Student: The target is an EAL domain-containing protein from Fundidesulfovibrio, with this sequence: MNSLPRPFGPLTNLRSRDVFLRPLYELENRALAGIELSFAGLAAGSCVKPETLAGVLESIRGSLAPEAFVCVSLGENELSDPTYPEALASTFARTRSGTSNICLFFEDALFPRLGFAAMQQFVRFKRLGFRLGVDIINLQTIPALIVERLPADVLRLDPLDALALPGDPQSLRDIQDFSSFAANLLMLPAARGVRSQGQLNLLRDMGVRIGQGPVFSDIAPTSYPS

The starting minibinder is: STIDEIYDLYFELLKILFYLEKYYENGGDDDDDDYSDDTPEELEKKFKKIVKKIEKLIKDEDEEDKFKVKKLVKRAKLSMKIIKKKYQ

Computed backbone of the complex, before any changes:
């Protein structure tokens, strides 16, 4: 279960049931590192509206430490619309958050499929001051030569097949290779779907720094101030 | 601005890297690319010139921008080294 309680307050033109908040934790000390926004029910072919993102952030800003970062998972539409990066940056420039604590995640498989235009767009987000992440959706099919060329700050295993890790030597080797790959590129290794303390300890020992998942449900916030 | 120019130059480094990877994968067939008909040797030379230009431009920028750009240039250099080792 990766779902969070939905503690954020009301926003103009946004219903809370369409937005999910998922905390991110440092694996070293289990401290809250940030929060991830996920959106459900968006119209096909539409980008996440920048004002919707800014509105959600404004509603939860008081409950976040100043250094906490916010992750947003974006997709093909945001990589394809050449006006979207400036629109997003302009919207955040009108807020107190700015762009530097916002990390935009894209799935690795988007880049081989969409080609140079998507990579150019990724760089445009970077130029505007955003942090950037890449989600690795399958450890067996990482497009490594493409990923190493992206100016990403975070590389995240998503989803992690955590049930196989302790008993599967190949999965362990793949996670070790993943962590080494990220470290060699100066990317922060992260993981979703961490279920048990044993899995957490293994990932941390392999160099994974940030984690999300059911293992943190015992310390998950019971509410977020609005 | 200077930072905008640096990122435009960085994108040119990425185009060179992707062209060279495709070039070597296809045994020298580049009719599927929109990049120039420069040879791999000419592109490597261009790559090195662009890196030096980025390093020169960043000298007078603030420390946060220097750190970010230095990290990106290091990644680009590593990528070039890997391509050369794999195909040369």
């Amino acid at each position: 279960m990766n779902s969070l309680p939905r503690p954020f307050g009301p926003l103009t033109n946004l219903r809370s049931r369409d937005v999910f908040l998922r905390p991110l934790y440092e694996l070293e000390n289990r401290a809250l590192a940030g929060i991830e926004l996920s959106f459900a029910g968006l119209a096909a072919g539409s980008c996440v509206k920048p004002e919707t993102l800014a509105g959600v952030l404004e509603s939860i800003r008081g409950s976040l430490a100043p250094e906490a970062f916010v992750c947003v998972s974006l997709g093909e539409n945001e990589l394809s619309d050449p006006t979207y990066p400036e629109a997003l940056a302009s919207t955040f420039a009108r807020t107190r958050s700015g762009t530097s604590n916002i990390c935009l995640f894209f799935e690795d498989a988007l880049f081989p499929r969409l080609g140079f235009a998507a990579m150019q767009q990724f760089v445009r987000f970077k130029r505007l001051g955003f942090r950037l992440g890449v989600d690795i959706i399958n450890l067996q099919t990482i497009p490594a030569l493409i990923v190493e060329r992206l100016p990403a700050d975070v590389l995240r295993l998503d989803p992690l097949d955590a049930l196989a890790l302790p008993g599967d030597p190949q999965s362990l080797r793949d996670i070790q290779d993943f962590s080494s790959f990220a470290a060699n590129l100066l990317m922060l290794p992260a993981a979703r779907g961490v279920r048990s303390q044993g899995q957490l300890n293994l990932l941390r020992d392999m160099g994974v720094r940030i984690g999300q998942g059911p293992v943190f449900s015992d310390i998950a916030p019971t509410s977020y101030p609005s | 601005s200077t930072i905008d120019e640096i990122y435009d130059l960085y994108f040119e480094l990425l185009k060179i890297l992707f062209y060279l990877e495709k070039y070597y994968e296809n045994g020298g067939d580049d009719d599927d690319d929109d990049y120039s008909d420069d040879t791999p040797e000419e592109l490597e030379k261009k790559f090195k010139k662009i890196v030096k230009k980025i390093e020169k431009l960043i000298k007078d920028e603030d420390e946060e921008d220097k750190f970010k750009v230095k990290k990106l240039v290091k990644r680009a250099k590593l990528s070039m080294k890997i391509i050369k080792k794999k195909y040369q």

Tutor: Every structure and binding effect we discuss is a prediction, and none is a measurement.

Student: The first step swaps the binder's Phe18 to Tyr and Leu78 to Ile. Phe18, in helix 1, rests against the target's Phe116, Met119, Ile146 and Arg149, while Leu78, in helix 3, grazes target Asn184. If the binder carried both swaps, would binding get stronger?

Tutor: Yes, it is predicted to get much stronger, so this becomes the parent, the design that the next swap builds on and is compared with. Tyr18 keeps target Phe116 and Ile146, and Ile78 brushes target Asn184 and Leu185. The binder's Tyr10 and Arg75 also gain contacts, so the interface may settle better overall, but neither swap can be credited alone.

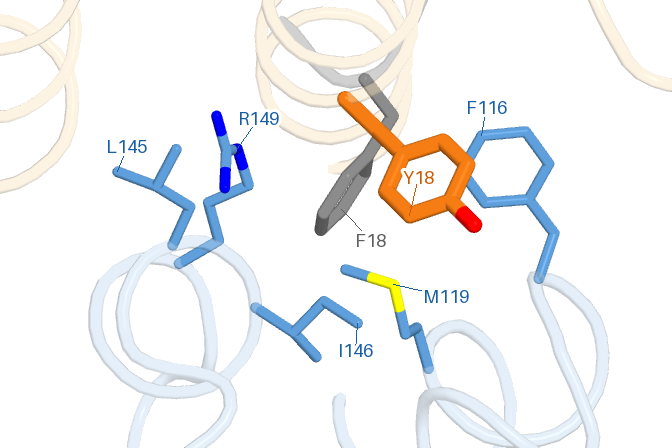
Phe18 to Tyr, with the old side chain gray, the new one orange, and target Phe116, Met119, Leu145, Ile146 and Arg149 blue. Throughout, dashed lines are the polar contacts of just the one model drawn; the discussion ignores those that don't recur across predictions.

Student: Binder Ser79, in helix 3, only just reaches target Glu148 and Arg149. How is binding affected by Ser79 to Asn?

Tutor: Positively, in the prediction, and the swap is kept. Asn79 hydrogen-bonds to the backbone of Glu148 and lies against Arg149. Its longer side chain probably spans a gap that serine cannot.

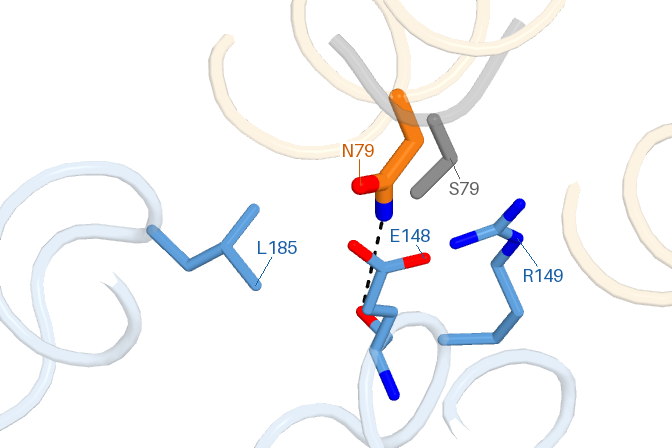
Ser79 to Asn beside target Glu148, Arg149 and Leu185.

Student: In helix 1, binder Tyr10 sits against target Val123 and Pro151. So if I introduce Tyr10 to Gln, does binding go down?

Tutor: Yes, predicted binding drops sharply, and the parent stands. This variant cannot be placed reliably on the target, so its contacts are unknown. A flexible polar amide is presumably a poor substitute for a ring against those nonpolar residues.

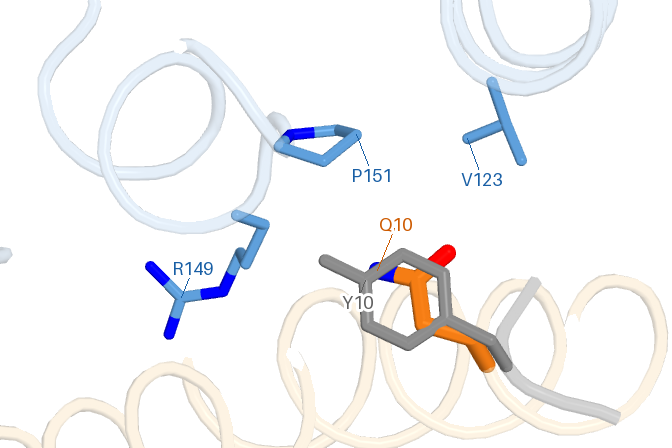
Tyr10 to Gln with target Val123, Arg149 and Pro151.

Student: Binder Arg75, in helix 3, hydrogen-bonds to the target backbone at Leu150, Ala152 and Leu185, and touches Pro151, Leu185, Leu186 and Met187. With Arg75 to Phe, would the binder hold on more firmly?

Tutor: No, it is expected to hold far less firmly, so Arg75 stays. The ring meets target Arg149, Leu150, Pro151, Leu185 and Met187, but cannot donate hydrogen bonds to backbone carbonyls, which is likely the main cost. Binder Leu14 and Leu17 also lose touch with Arg149.

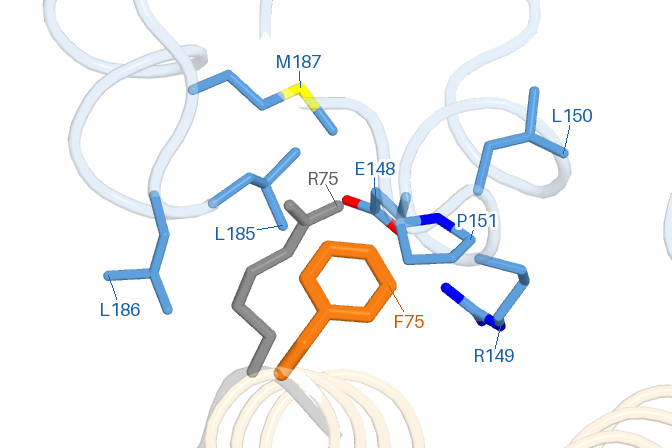
Arg75 to Phe among target Arg149, Leu150, Pro151, Leu185, Leu186 and Met187.

Student: Binder Glu21, in helix 1, touches target Leu145 and forms a salt bridge with Arg149, close to the like charge of Glu148. Is the Glu21 to Trp variant worse at binding than the parent?

Tutor: Yes, it is modelled as far worse and is dropped. Trp21 still touches Leu145, but the salt bridge is gone, and binder Tyr7, Tyr10 and Tyr18 lose packing. The charge pair seems to outweigh any repulsion from Glu148, though the bulky ring may also disturb the fit.

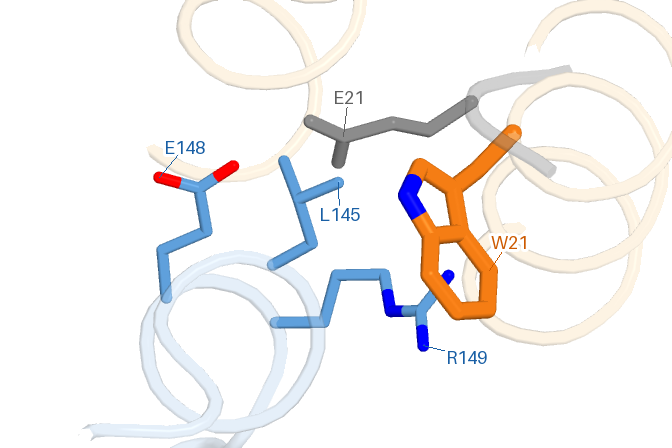
Glu21 to Trp near target Leu145, Glu148 and Arg149.

Student: Binder Lys86, near the end of helix 3, has no lasting contact with the target. If the binder carried Lys86 to Arg, would binding strengthen?

Tutor: Yes, computed binding strengthens, and Arg86 joins the parent. It forms a salt bridge with target Glu148. The charge is unchanged, so arginine's longer reach and broad guanidinium group probably make the difference.

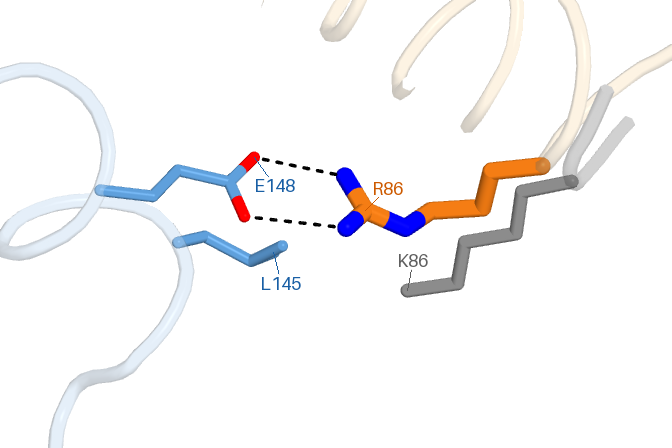
Lys86 to Arg with target Leu145 and Glu148.

Student: Also in helix 3, binder Lys74 leans on target Leu186, and binder Ile82 skims target Glu148 and Leu185. How is binding affected by Lys74 to Leu together with Ile82 to Lys?

Tutor: Negatively, by the prediction, so neither is kept. Lys82 touches target Leu145 and forms a salt bridge with Glu148, but Leu74 hardly reaches Leu186, and binder Tyr10 and Phe11 lose nonpolar contacts. The lost packing may outweigh the new charge pair, although this step cannot separate the swaps.

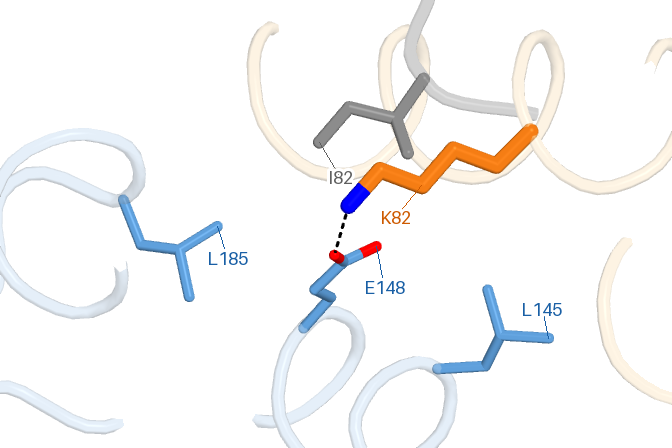
Ile82 to Lys beside target Leu145, Glu148 and Leu185.

Student: Binder Lys71, in helix 3, makes a salt bridge with target Asp153 and touches Leu186. Given Lys71 to Phe, would the binder grip more firmly?

Tutor: Yes, more firmly as modelled, and Phe71 is carried forward. It gives up the salt bridge but still lies on Leu186. Binder Tyr18 and Lys22 gain packing on target Leu145, while binder Asn79 loses its hydrogen bond to the target backbone. A nonpolar partner for Leu186 may be worth more here than the charge pair.

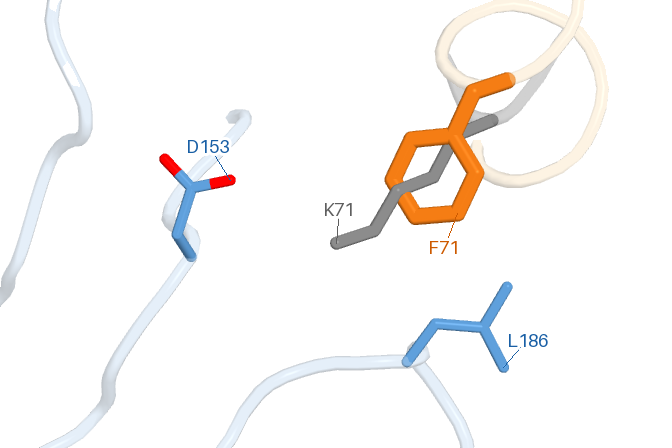
Lys71 to Phe with target Asp153 and Leu186.

Student: Binder Leu14, in helix 1, nestles against target Met119 and Arg149. If I introduce Leu14 to Ile, does binding go down?

Tutor: Yes, it is predicted to drop, so Leu14 stays. Ile14 makes only glancing contact with target Met119, Val123 and Arg149, and binder Tyr18 and Lys22 come away from target Leu145. Branching next to the backbone probably puts the bulk where it fills this space less well.

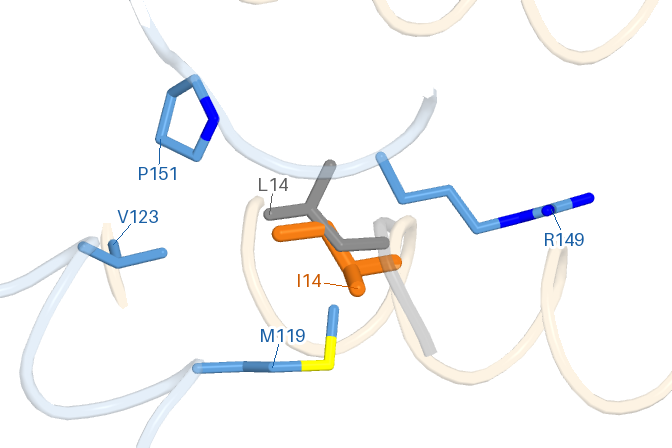
Leu14 to Ile among target Met119, Val123, Arg149 and Pro151.

Student: A turn further along, binder Leu17 rests on target Arg149. Is the Leu17 to Gly variant worse than the parent?

Tutor: No, it is computed to be about equivalent, and the parent is unchanged. Gly17 hydrogen-bonds to Arg149 through its backbone, and binder Glu21 now packs against that arginine. These contacts may make up for the missing side chain.

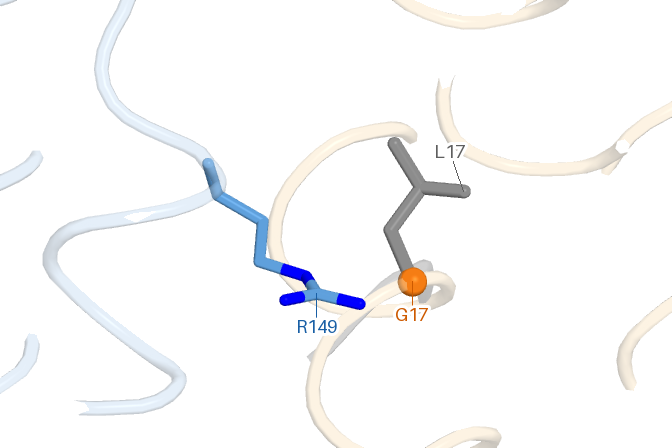
Leu17 to Gly beside target Arg149.

Student: In the current parent, Ile82 lies against target Leu185. If the binder carried Ile82 to Leu, would binding get stronger?

Tutor: No, predicted binding stays about the same, so Ile82 remains. Leu82 touches Leu185 too, which suggests that either nonpolar shape serves here.

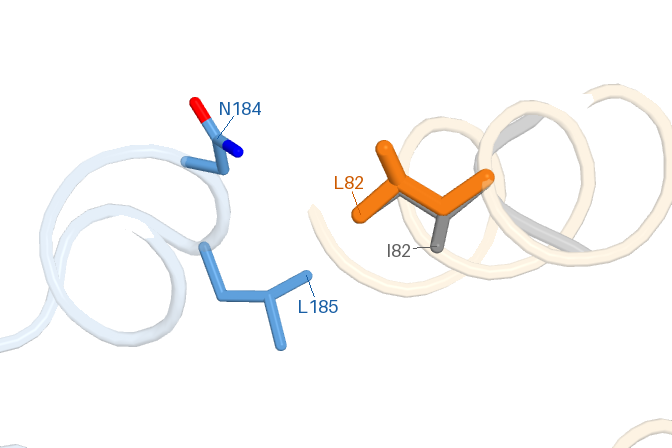
Ile82 to Leu with target Asn184 and Leu185.

Student: Binder Glu44, in helix 2, makes no consistent contact with the target. How is binding affected by Glu44 to Ile?

Tutor: It isn't, really, in the prediction, and the swap is left out. Ile44 does not engage the target either, which probably explains it.

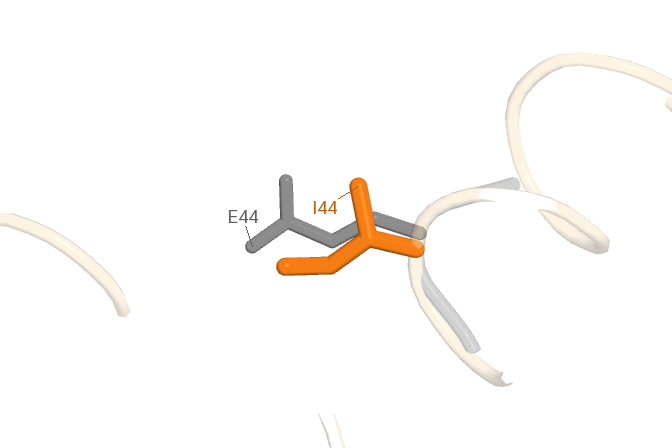
Glu44 to Ile, with no target residue near enough to draw.

Student: Binder Phe11, in helix 1, presses against target Phe116, Met119 and Gln120. So does binding go down with Phe11 to Glu?

Tutor: Yes, modelled binding falls steeply, and Phe11 stays. Glu11 hydrogen-bonds to target Gln120, touches Val123 and forms a salt bridge with Arg127, but leaves Phe116 and Met119. Binder Leu14 and Tyr18 lose packing too. The new polar contacts apparently cannot replace a ring covering this hydrophobic patch.

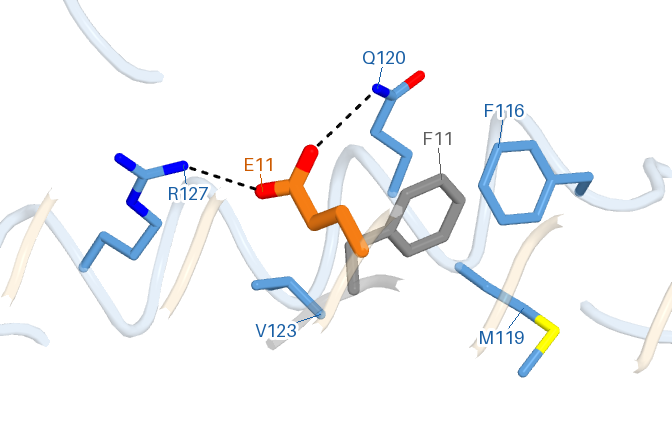
Phe11 to Glu among target Phe116, Met119, Gln120, Val123 and Arg127.

Student: Tyr35 sits in a binder loop, without a stable target contact. With Tyr35 to Ala, would the binder hold more firmly?

Tutor: No, it is expected to hold about as firmly as before, so the parent keeps Tyr35. Ala35 has no regular partner on the target either, so this side chain seems to matter little for binding.

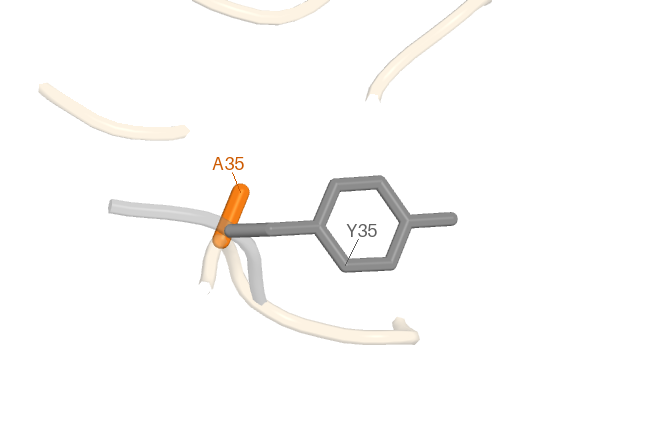
Tyr35 to Ala, with no target residue close enough to show.

Student: Binder Arg86 has its salt bridge with target Glu148. Is the Arg86 to Gly variant worse than the parent?

Tutor: Yes, it is predicted to be far worse, and Arg86 is retained. Gly86 makes no lasting target contact. Losing the salt bridge is the likely cause, and glycine may also loosen the end of the helix.

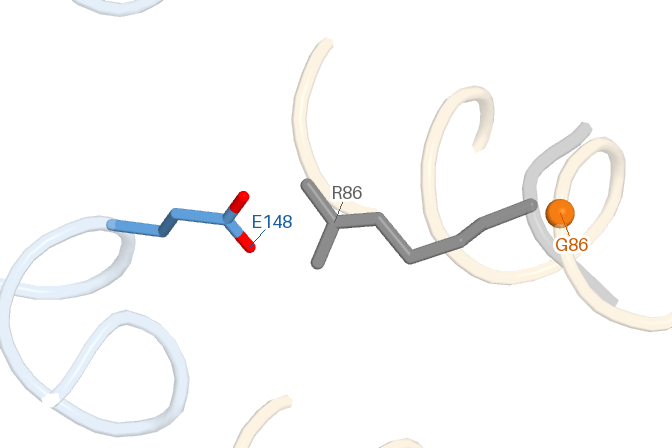
Arg86 to Gly with target Glu148.

Student: Which design comes out best overall?

Tutor: The one carrying Phe18 to Tyr, Leu78 to Ile, Ser79 to Asn, Lys86 to Arg and Lys71 to Phe. It is predicted to bind far better than the start, with a confidently modelled interface. Its sequence is: STIDEIYDLYFELLKILYYLEKYYENGGDDDDDDYSDDTPEELEKKFKKIVKKIEKLIKDEDEEDKFKVKFLVKRAKINMKIIKKRYQ

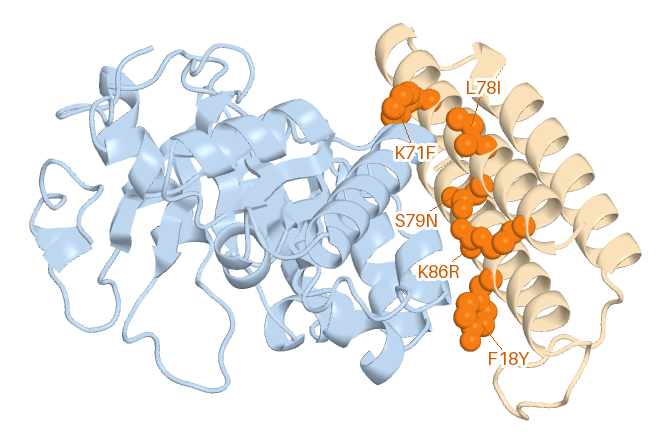
The whole final complex, with the target pale blue, the binder pale orange, and side chains that differ from the start as orange spheres.

Student: So what does this target want from a binder?

Tutor: The predictions favor nonpolar packing and well-placed polar anchors on binder helices 1 and 3. In helix 1, they favor aromatic rings at 10, against target Val123 and Pro151, and at 11, against target Phe116 and Met119. Leucine suits 14, and glutamate at 21 pairs with target Arg149. Binder Tyr18 covers target Phe116, Leu145 and Ile146, though its benefit is seen only together with binder Ile78.

In helix 3, they favor phenylalanine at 71 against target Leu186, arginine at 75 to hydrogen-bond to the target backbone, asparagine at 79, which ends up hydrogen-bonded to target Arg149, and arginine at 86 to reach target Glu148. Binder positions 17, 35 and 44 tolerate the swaps tried without gaining from them, and 82 accepts leucine.

They disfavor trading the rings at 10 and 11 for polar side chains, putting isoleucine at 14, and removing the charged anchors at 21, 75 and 86. They also argue against adding a salt bridge at the expense of hydrophobic packing.